Engineering an antibody Fv against a bacterial DNA starvation/stationary phase protection protein

The target was the bacterial DNA starvation/stationary phase protection protein: MKANIGIGEKQRDSLGTILNALLADEFVIYVKTRRFHWNVVGPDFGELHKFFESQYEALDEIVDEVAERARALDAISAGSLQEFLKLTRLKEQAGKNHDAGGMLAALLADHETVIRSLRKDLETAAKLGDAGTNDFLTGLMEQHEKMAWMLRSYLR

The starting Fv, with its heavy and light chains each numbered sequentially, was: VH: QVQLVESGGGSVQPGRSLRLSCEASGFTFDDYTMHWVRQPPGKGLEWVSSIKSDSSRTAYADSVKGRFTISRDNARNSLYLQMNSLRLEDTAFYYCAKAAKGYGGIFYSLDYWGQGTLVTVSS VL: QSVLTQPPSASGTPGQRVTISCSGSSSNVNLDRAYWYQQLPGTAPKLLIYRASNRASGVPDRFSGSRSGTSASLAISGLRSEDEADYYCAANEILAPKAVVFGTGTKVTVL

All structures were computed, and every binding outcome was judged from a predicted interface rather than measured.

Trial 1. Due to light R33F, the predicted interaction was severely undermined. In the starting template, this CDR-L1 arginine formed salt bridges with target D135 and E142 and a hydrogen bond to the backbone of D135. The variant could not be placed reliably on the target. Phenylalanine has neither a charge nor a side-chain hydrogen bond donor, so it probably left this acidic patch without its partner.

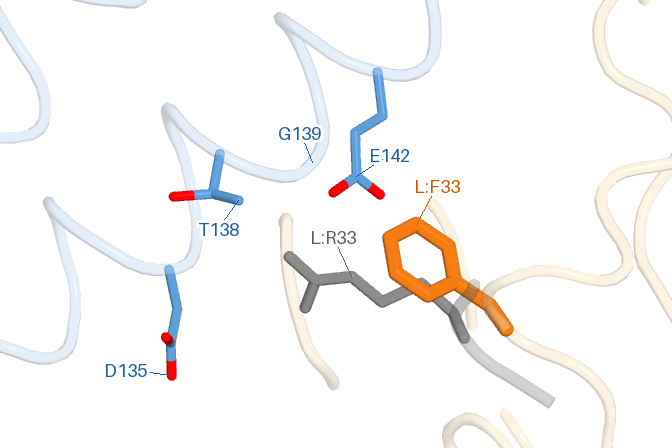
Light R33F is shown near target D135, T138, G139 and E142, with the old side chain gray, the new one orange and target residues blue. In every panel, a dashed line is a polar contact in that particular model; the text goes by what most predictions agree on, which may be fewer bonds.

Trial 2. Heavy Y103F + light N28S + light R33L pushed predicted binding sharply downward. Heavy Y103 in CDR-H3 had only grazed target D135, and light N28 in CDR-L1 had only grazed target M150. No dependable binding mode emerged. Losing the salt bridges of light R33 was the likeliest cause, given trial 1, although the other changes may have contributed.

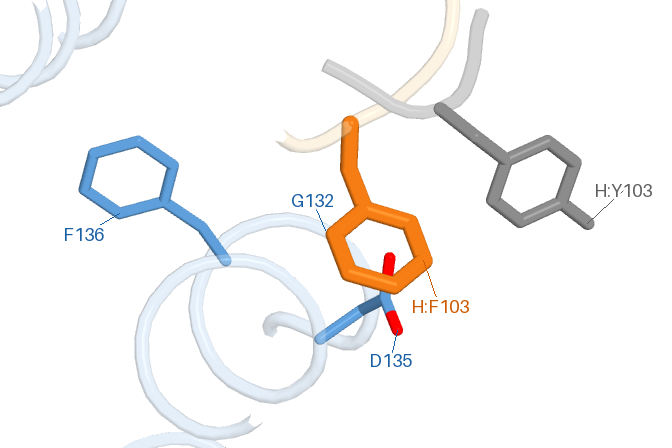
Heavy Y103F is laid onto the template's pose beside target G132, D135 and F136.

Trial 3. As for heavy R57W + light V29I, the binder ended up binding far worse in the prediction, with its position uncertain. Heavy R57 in CDR-H2 had rested against target D60 and formed a salt bridge with it, whereas light V29 in CDR-L1 had merely brushed target K146. Tryptophan offers bulk but cannot neutralize a carboxylate, which made the heavy change the stronger suspect.

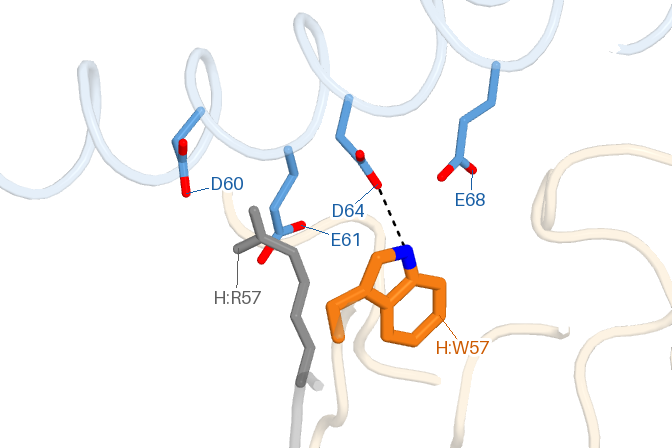
Heavy R57W is shown with target D60, E61, D64 and E68.

Trial 4. Given light L95V, the binder was expected to bind the target far worse. This CDR-L3 leucine had lain against target S54, A58, M147 and M150, a largely nonpolar patch. Valine is also hydrophobic, but it is shorter and branches nearer the backbone. It may have failed to reach the methionines, although the modelled complex was too uncertain to confirm this.

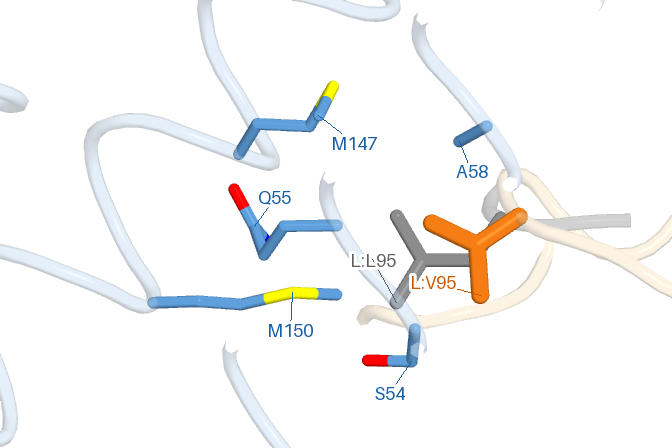
Light L95V is laid onto the template's pose beside target S54, Q55, A58, M147 and M150.

Trial 5. The model estimated that heavy F107Y + light N30D + light P97L diminished binding, and it found no convincing placement. Heavy F107 in CDR-H3 had made no consistent contact. Light N30 in CDR-L1 had skimmed target E142 and K146, and light P97 in CDR-L3 had skimmed target E61 and Q143. Such faint contacts explained little, though a new acid near E142 or a loop loosened by the loss of proline could have mattered.

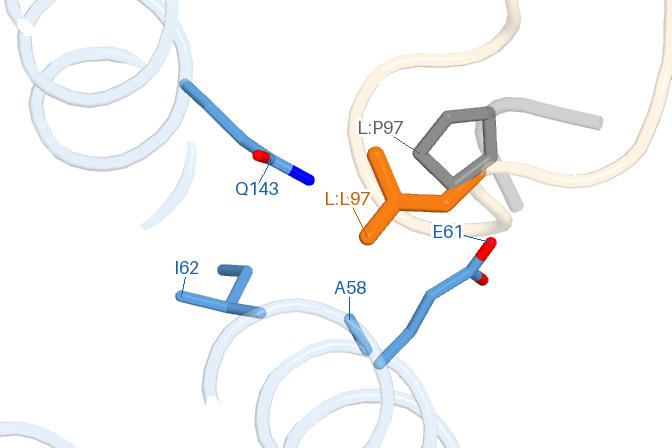
Light P97L is laid onto the template's pose beside target A58, E61, I62 and Q143.

Trial 6. With heavy R57L + heavy Y103L + light R51P, the modelled complex seemed much more loosely bound and had no well-defined arrangement. Heavy R57 had formed a salt bridge with target D60, and light R51 in CDR-L2 had done so with target D135, which heavy Y103 hardly reached. Removing positive charge from both sites plausibly did the damage, and proline may also have distorted its loop.

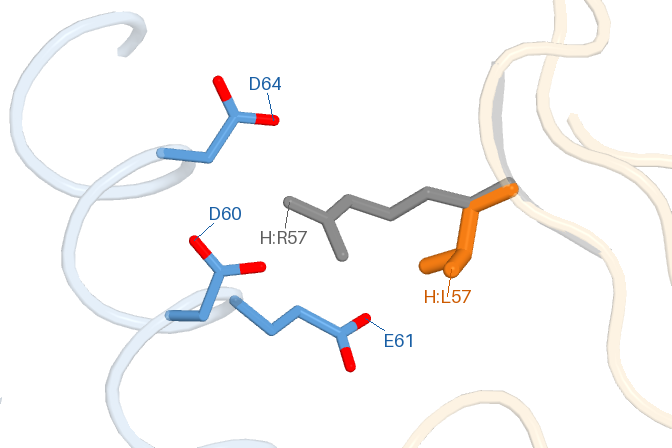
Heavy R57L is laid onto the template's pose beside target D60, E61 and D64.

Trial 7. Due to light I94H, the computed interaction was greatly weakened. This CDR-L3 isoleucine had pressed against target K146 while its backbone formed a hydrogen bond with target Q143. Histidine retains the same backbone groups, so the fault presumably began in the side chain, whose flat, polar ring may have fitted the lysine's hydrocarbon stem poorly. The new contacts could not be established.

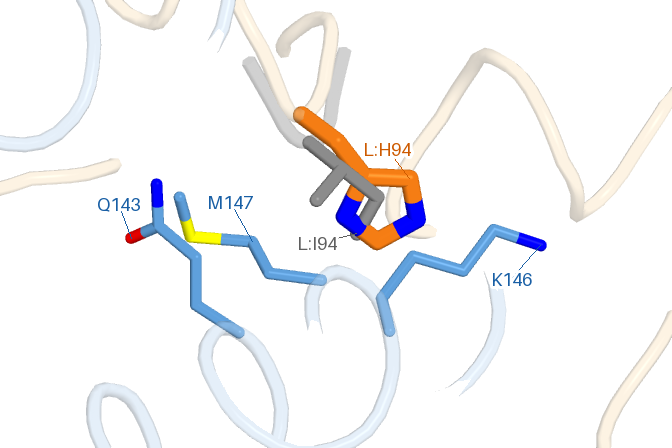
Light I94H is shown with target Q143, K146 and M147.

Trial 8. Heavy K52T pushed predicted binding steeply downward and left the binder's placement in doubt. This CDR-H2 lysine had formed salt bridges with target D64 and E68, about one helical turn apart. Threonine is short and neutral, so the result suggested that the position needed a positive charge with enough reach to meet these acids.

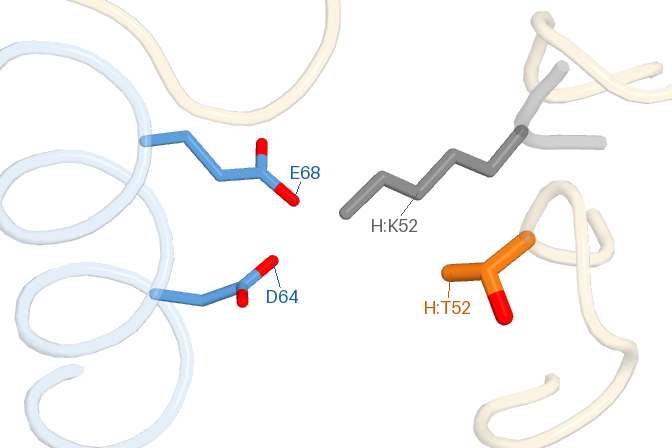
Heavy K52T is shown with target D64 and E68.

Trial 9. As for heavy Y103P + light D32R + light R33L, the binder ended up with far worse predicted binding and no trustworthy orientation. Light D32 in CDR-L1 had paired with target K146 while lying near the like-charged target E142, so reversing its charge may have traded one repulsion for another. Any benefit failed to offset the rest, which included losing the light R33 salt bridges and placing proline in CDR-H3.

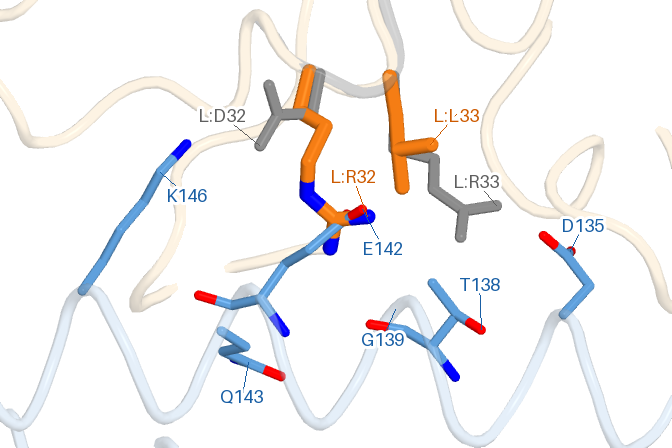
Light D32R + light R33L are laid onto the template's pose beside target D135, T138, G139, E142, Q143 and K146.

Trial 10. Given heavy G105A + heavy S109A, the binder was expected to bind the target better, and this variant became the template. Both changes lay in CDR-H3. Heavy G105 had brushed target E65, and the alanine brushed target F136 as well, while heavy position 109 made no lasting contact before or after. The contacts hardly explained the gain. Alanine may have steadied the loop, but neither change was tested alone.

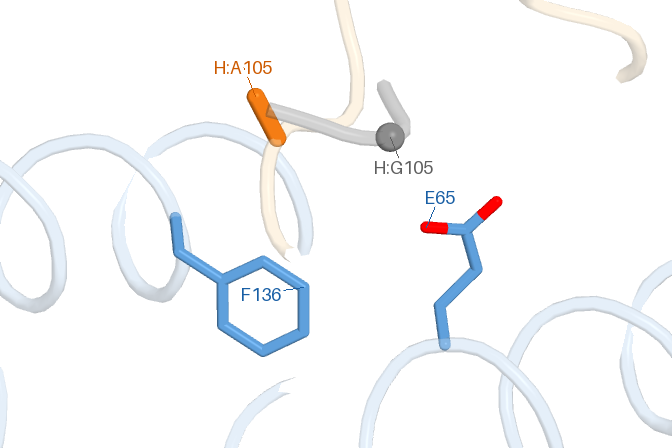
Heavy G105A is shown with target E65 and F136.

Trial 11. The model estimated that heavy R57M + light I94V + light L95R greatly diminished binding, leaving the new interface unresolved. In the template, heavy R57 formed salt bridges with target D60 and D64, light I94 lay against target Q143 and K146, and light L95 met target M147 and M150. The changes removed charge from an acidic site, shortened a packing side chain and put charge on a nonpolar patch. Any of these could have been costly.

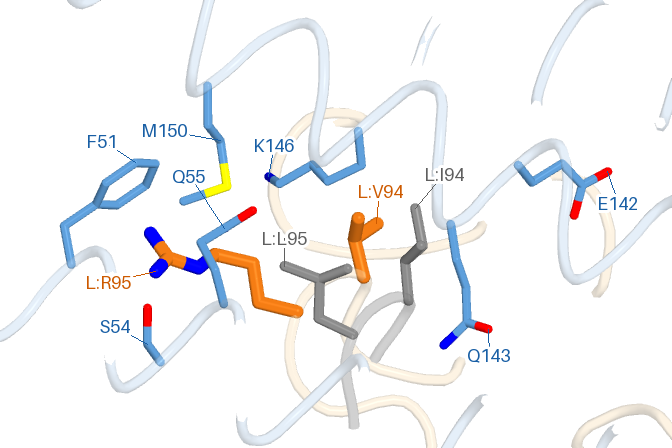
Light L95R + light I94V are laid onto the template's pose beside target F51, S54, Q55, E142, Q143, K146 and M150.

Trial 12. With light N28D + light V29P + light K98R, the modelled complex seemed more tightly bound, and all three changes entered the template. Light N28 had lacked a steady partner, but the aspartate formed a salt bridge with target K146. Light position 29 stayed off the target, and light R98 in CDR-L3 kept the lysine's bridges to target E61 and E65. Light R33 lost its hydrogen bond to the target D135 backbone. The new charge pair was a plausible, though unisolated, source of the gain.

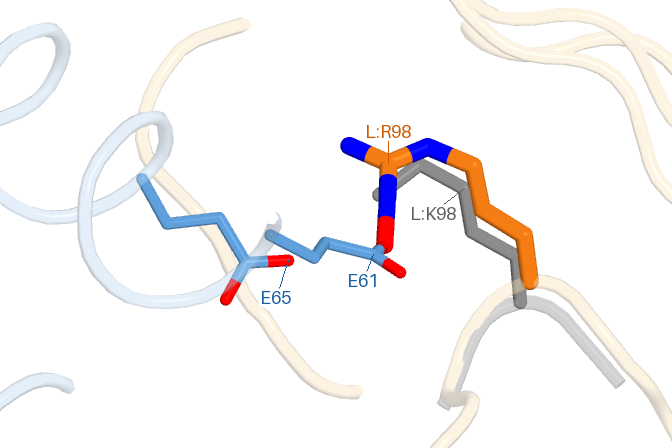
Light K98R is shown with target E61 and E65.

Trial 13. Due to heavy G104V + light R33A + light R98V, the predicted interaction was badly undermined, and no credible complex emerged. Light R33 had paired with target D135 and E142, and light R98 with target E61 and E65, links that nonpolar replacements could not supply. Heavy G104 in CDR-H3 had just reached target R69 and F136, where valine may have added crowding.

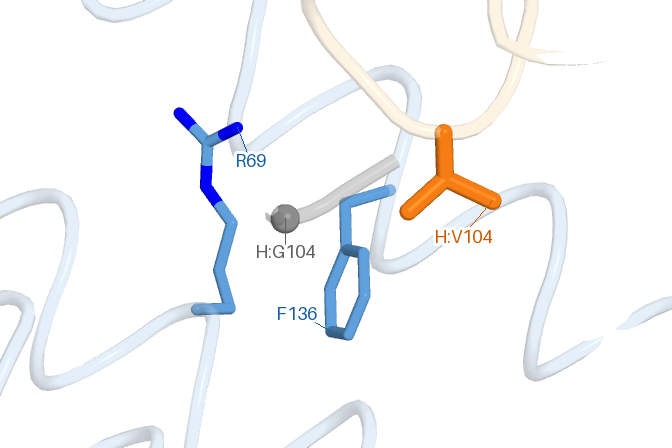
Heavy G104V is laid onto the template's pose beside target R69 and F136.

Trial 14. Heavy I106T pushed computed binding sharply downward, with no clear docking position. This CDR-H3 isoleucine had nestled against target E65, F136 and L140. Threonine branches similarly but is smaller and carries a hydroxyl. It probably covered F136 and L140 less well while introducing a polar group that was costly to bury.

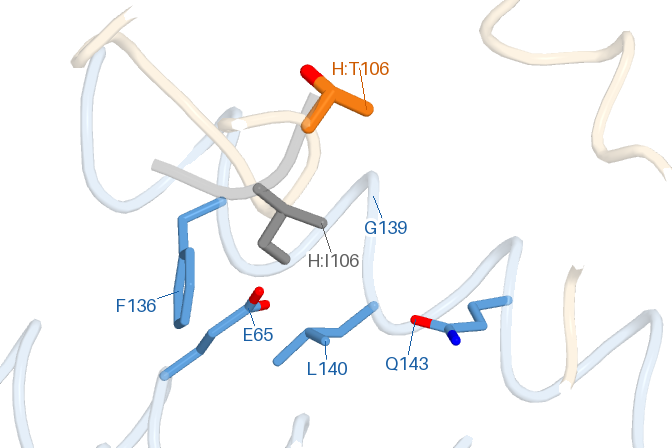
Heavy I106T is shown with target E65, F136, G139, L140 and Q143.

Trial 15. As for heavy G104F, the binder ended up binding far worse in the model. The glycine had lightly touched target R69 and F136. Phenylalanine instead lay against target D135, and the salt bridge between light D28 and target K146 disappeared. This distant loss suggested that accommodating the ring shifted the binder. A need for glycine's small size or flexibility would also fit trial 13.

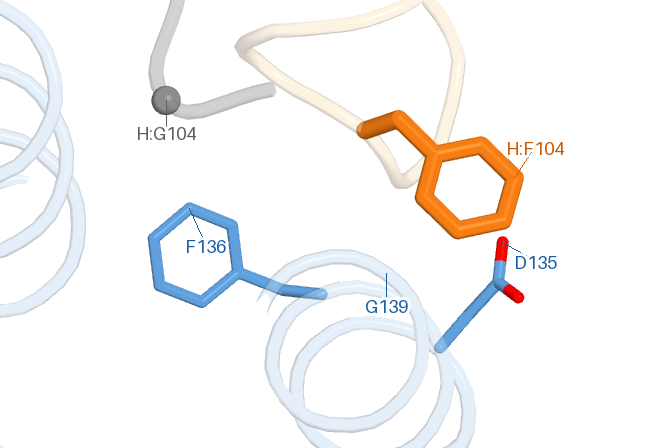
Heavy G104F is shown with target D135, F136 and G139, with the template laid onto the new pose.

Trial 16. Given heavy Y103I, the binder was expected to bind the target better, and the change was carried forward. The tyrosine had rested on target E68, whereas isoleucine only grazed target E68 and A72. Nearby in CDR-H3, heavy K101 gained a salt bridge with target D135, so the benefit may have come indirectly, through an adjustment of the loop. Earlier replacements of heavy Y103 had all accompanied the loss of interface arginines, which obscured their own effects.

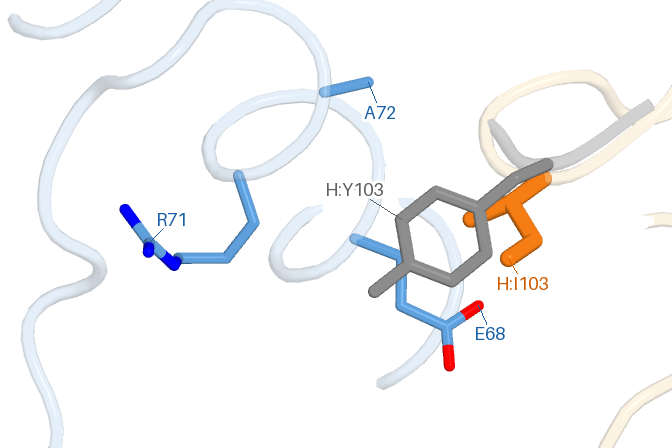
Heavy Y103I is shown with target E68, R71 and A72.

Trial 17. The model estimated that heavy A105P + heavy F107T + light D28N greatly diminished binding, and it could not seat the variant reliably. Heavy A105 had skimmed target E65, heavy F107 now lay against target G139 and Q143 in the template, and light D28 had paired with target K146. Lost aromatic packing, a lost salt bridge and backbone strain from proline were all possible causes.

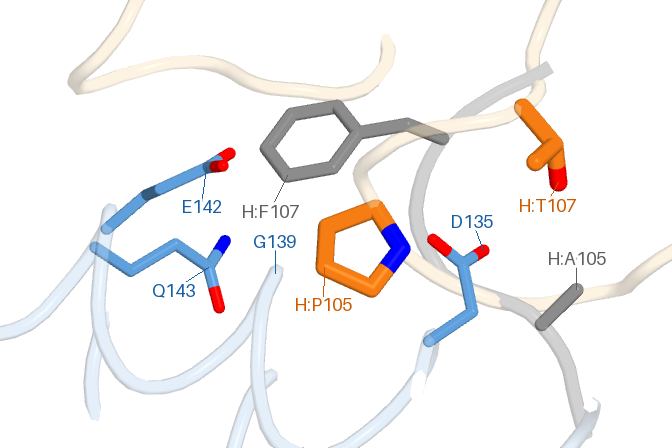
Heavy A105P + heavy F107T are laid onto the template's pose beside target D135, G139, E142 and Q143.

The best design came from trial 16 and was predicted to bind far better than the start, with a confidently modelled interface. It carried heavy Y103I + G105A + S109A and light N28D + V29P + K98R.

Its sequence was: VH: QVQLVESGGGSVQPGRSLRLSCEASGFTFDDYTMHWVRQPPGKGLEWVSSIKSDSSRTAYADSVKGRFTISRDNARNSLYLQMNSLRLEDTAFYYCAKAAKGIGAIFYALDYWGQGTLVTVSS VL: QSVLTQPPSASGTPGQRVTISCSGSSSDPNLDRAYWYQQLPGTAPKLLIYRASNRASGVPDRFSGSRSGTSASLAISGLRSEDEADYYCAANEILAPRAVVFGTGTKVTVL

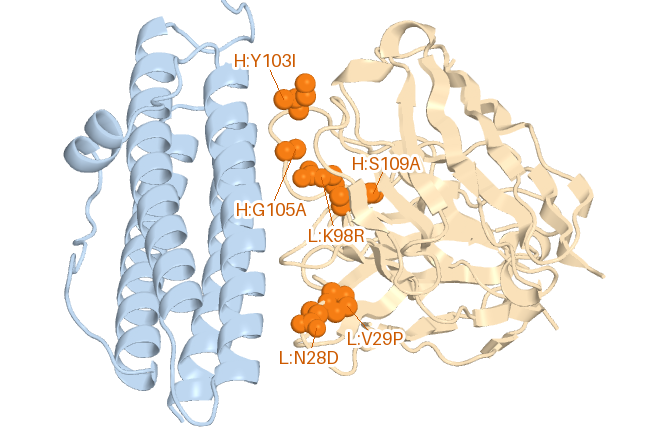
The final complex is shown with the target pale blue, the binder pale orange and side chains that differ from the start as orange spheres.

Overall, the predictions favored long, positive side chains facing the target's acidic helices. Heavy K52 met target E68, and light R33 met target D135 and E142, and single changes showed the importance of both. Less direct evidence supported heavy R57 at target D60 and D64, light R98 at target E61 and E65, and heavy K101 at target D135. The basic target K146 suited an acid at light position 28.

The predictions also favored closely fitting aliphatic side chains: heavy I106 on target F136 and L140, light I94 on target Q143 and K146, and light L95 by target M147. In CDR-H3, they preferred isoleucine to tyrosine at heavy 103, glycine at 104, and alanines at 105 and 109 taken together, with heavy F107 covering target G139 and Q143. The changes to avoid were neutralizing the basic anchors, making the packing residues shorter or more polar, and adding bulk at heavy 104.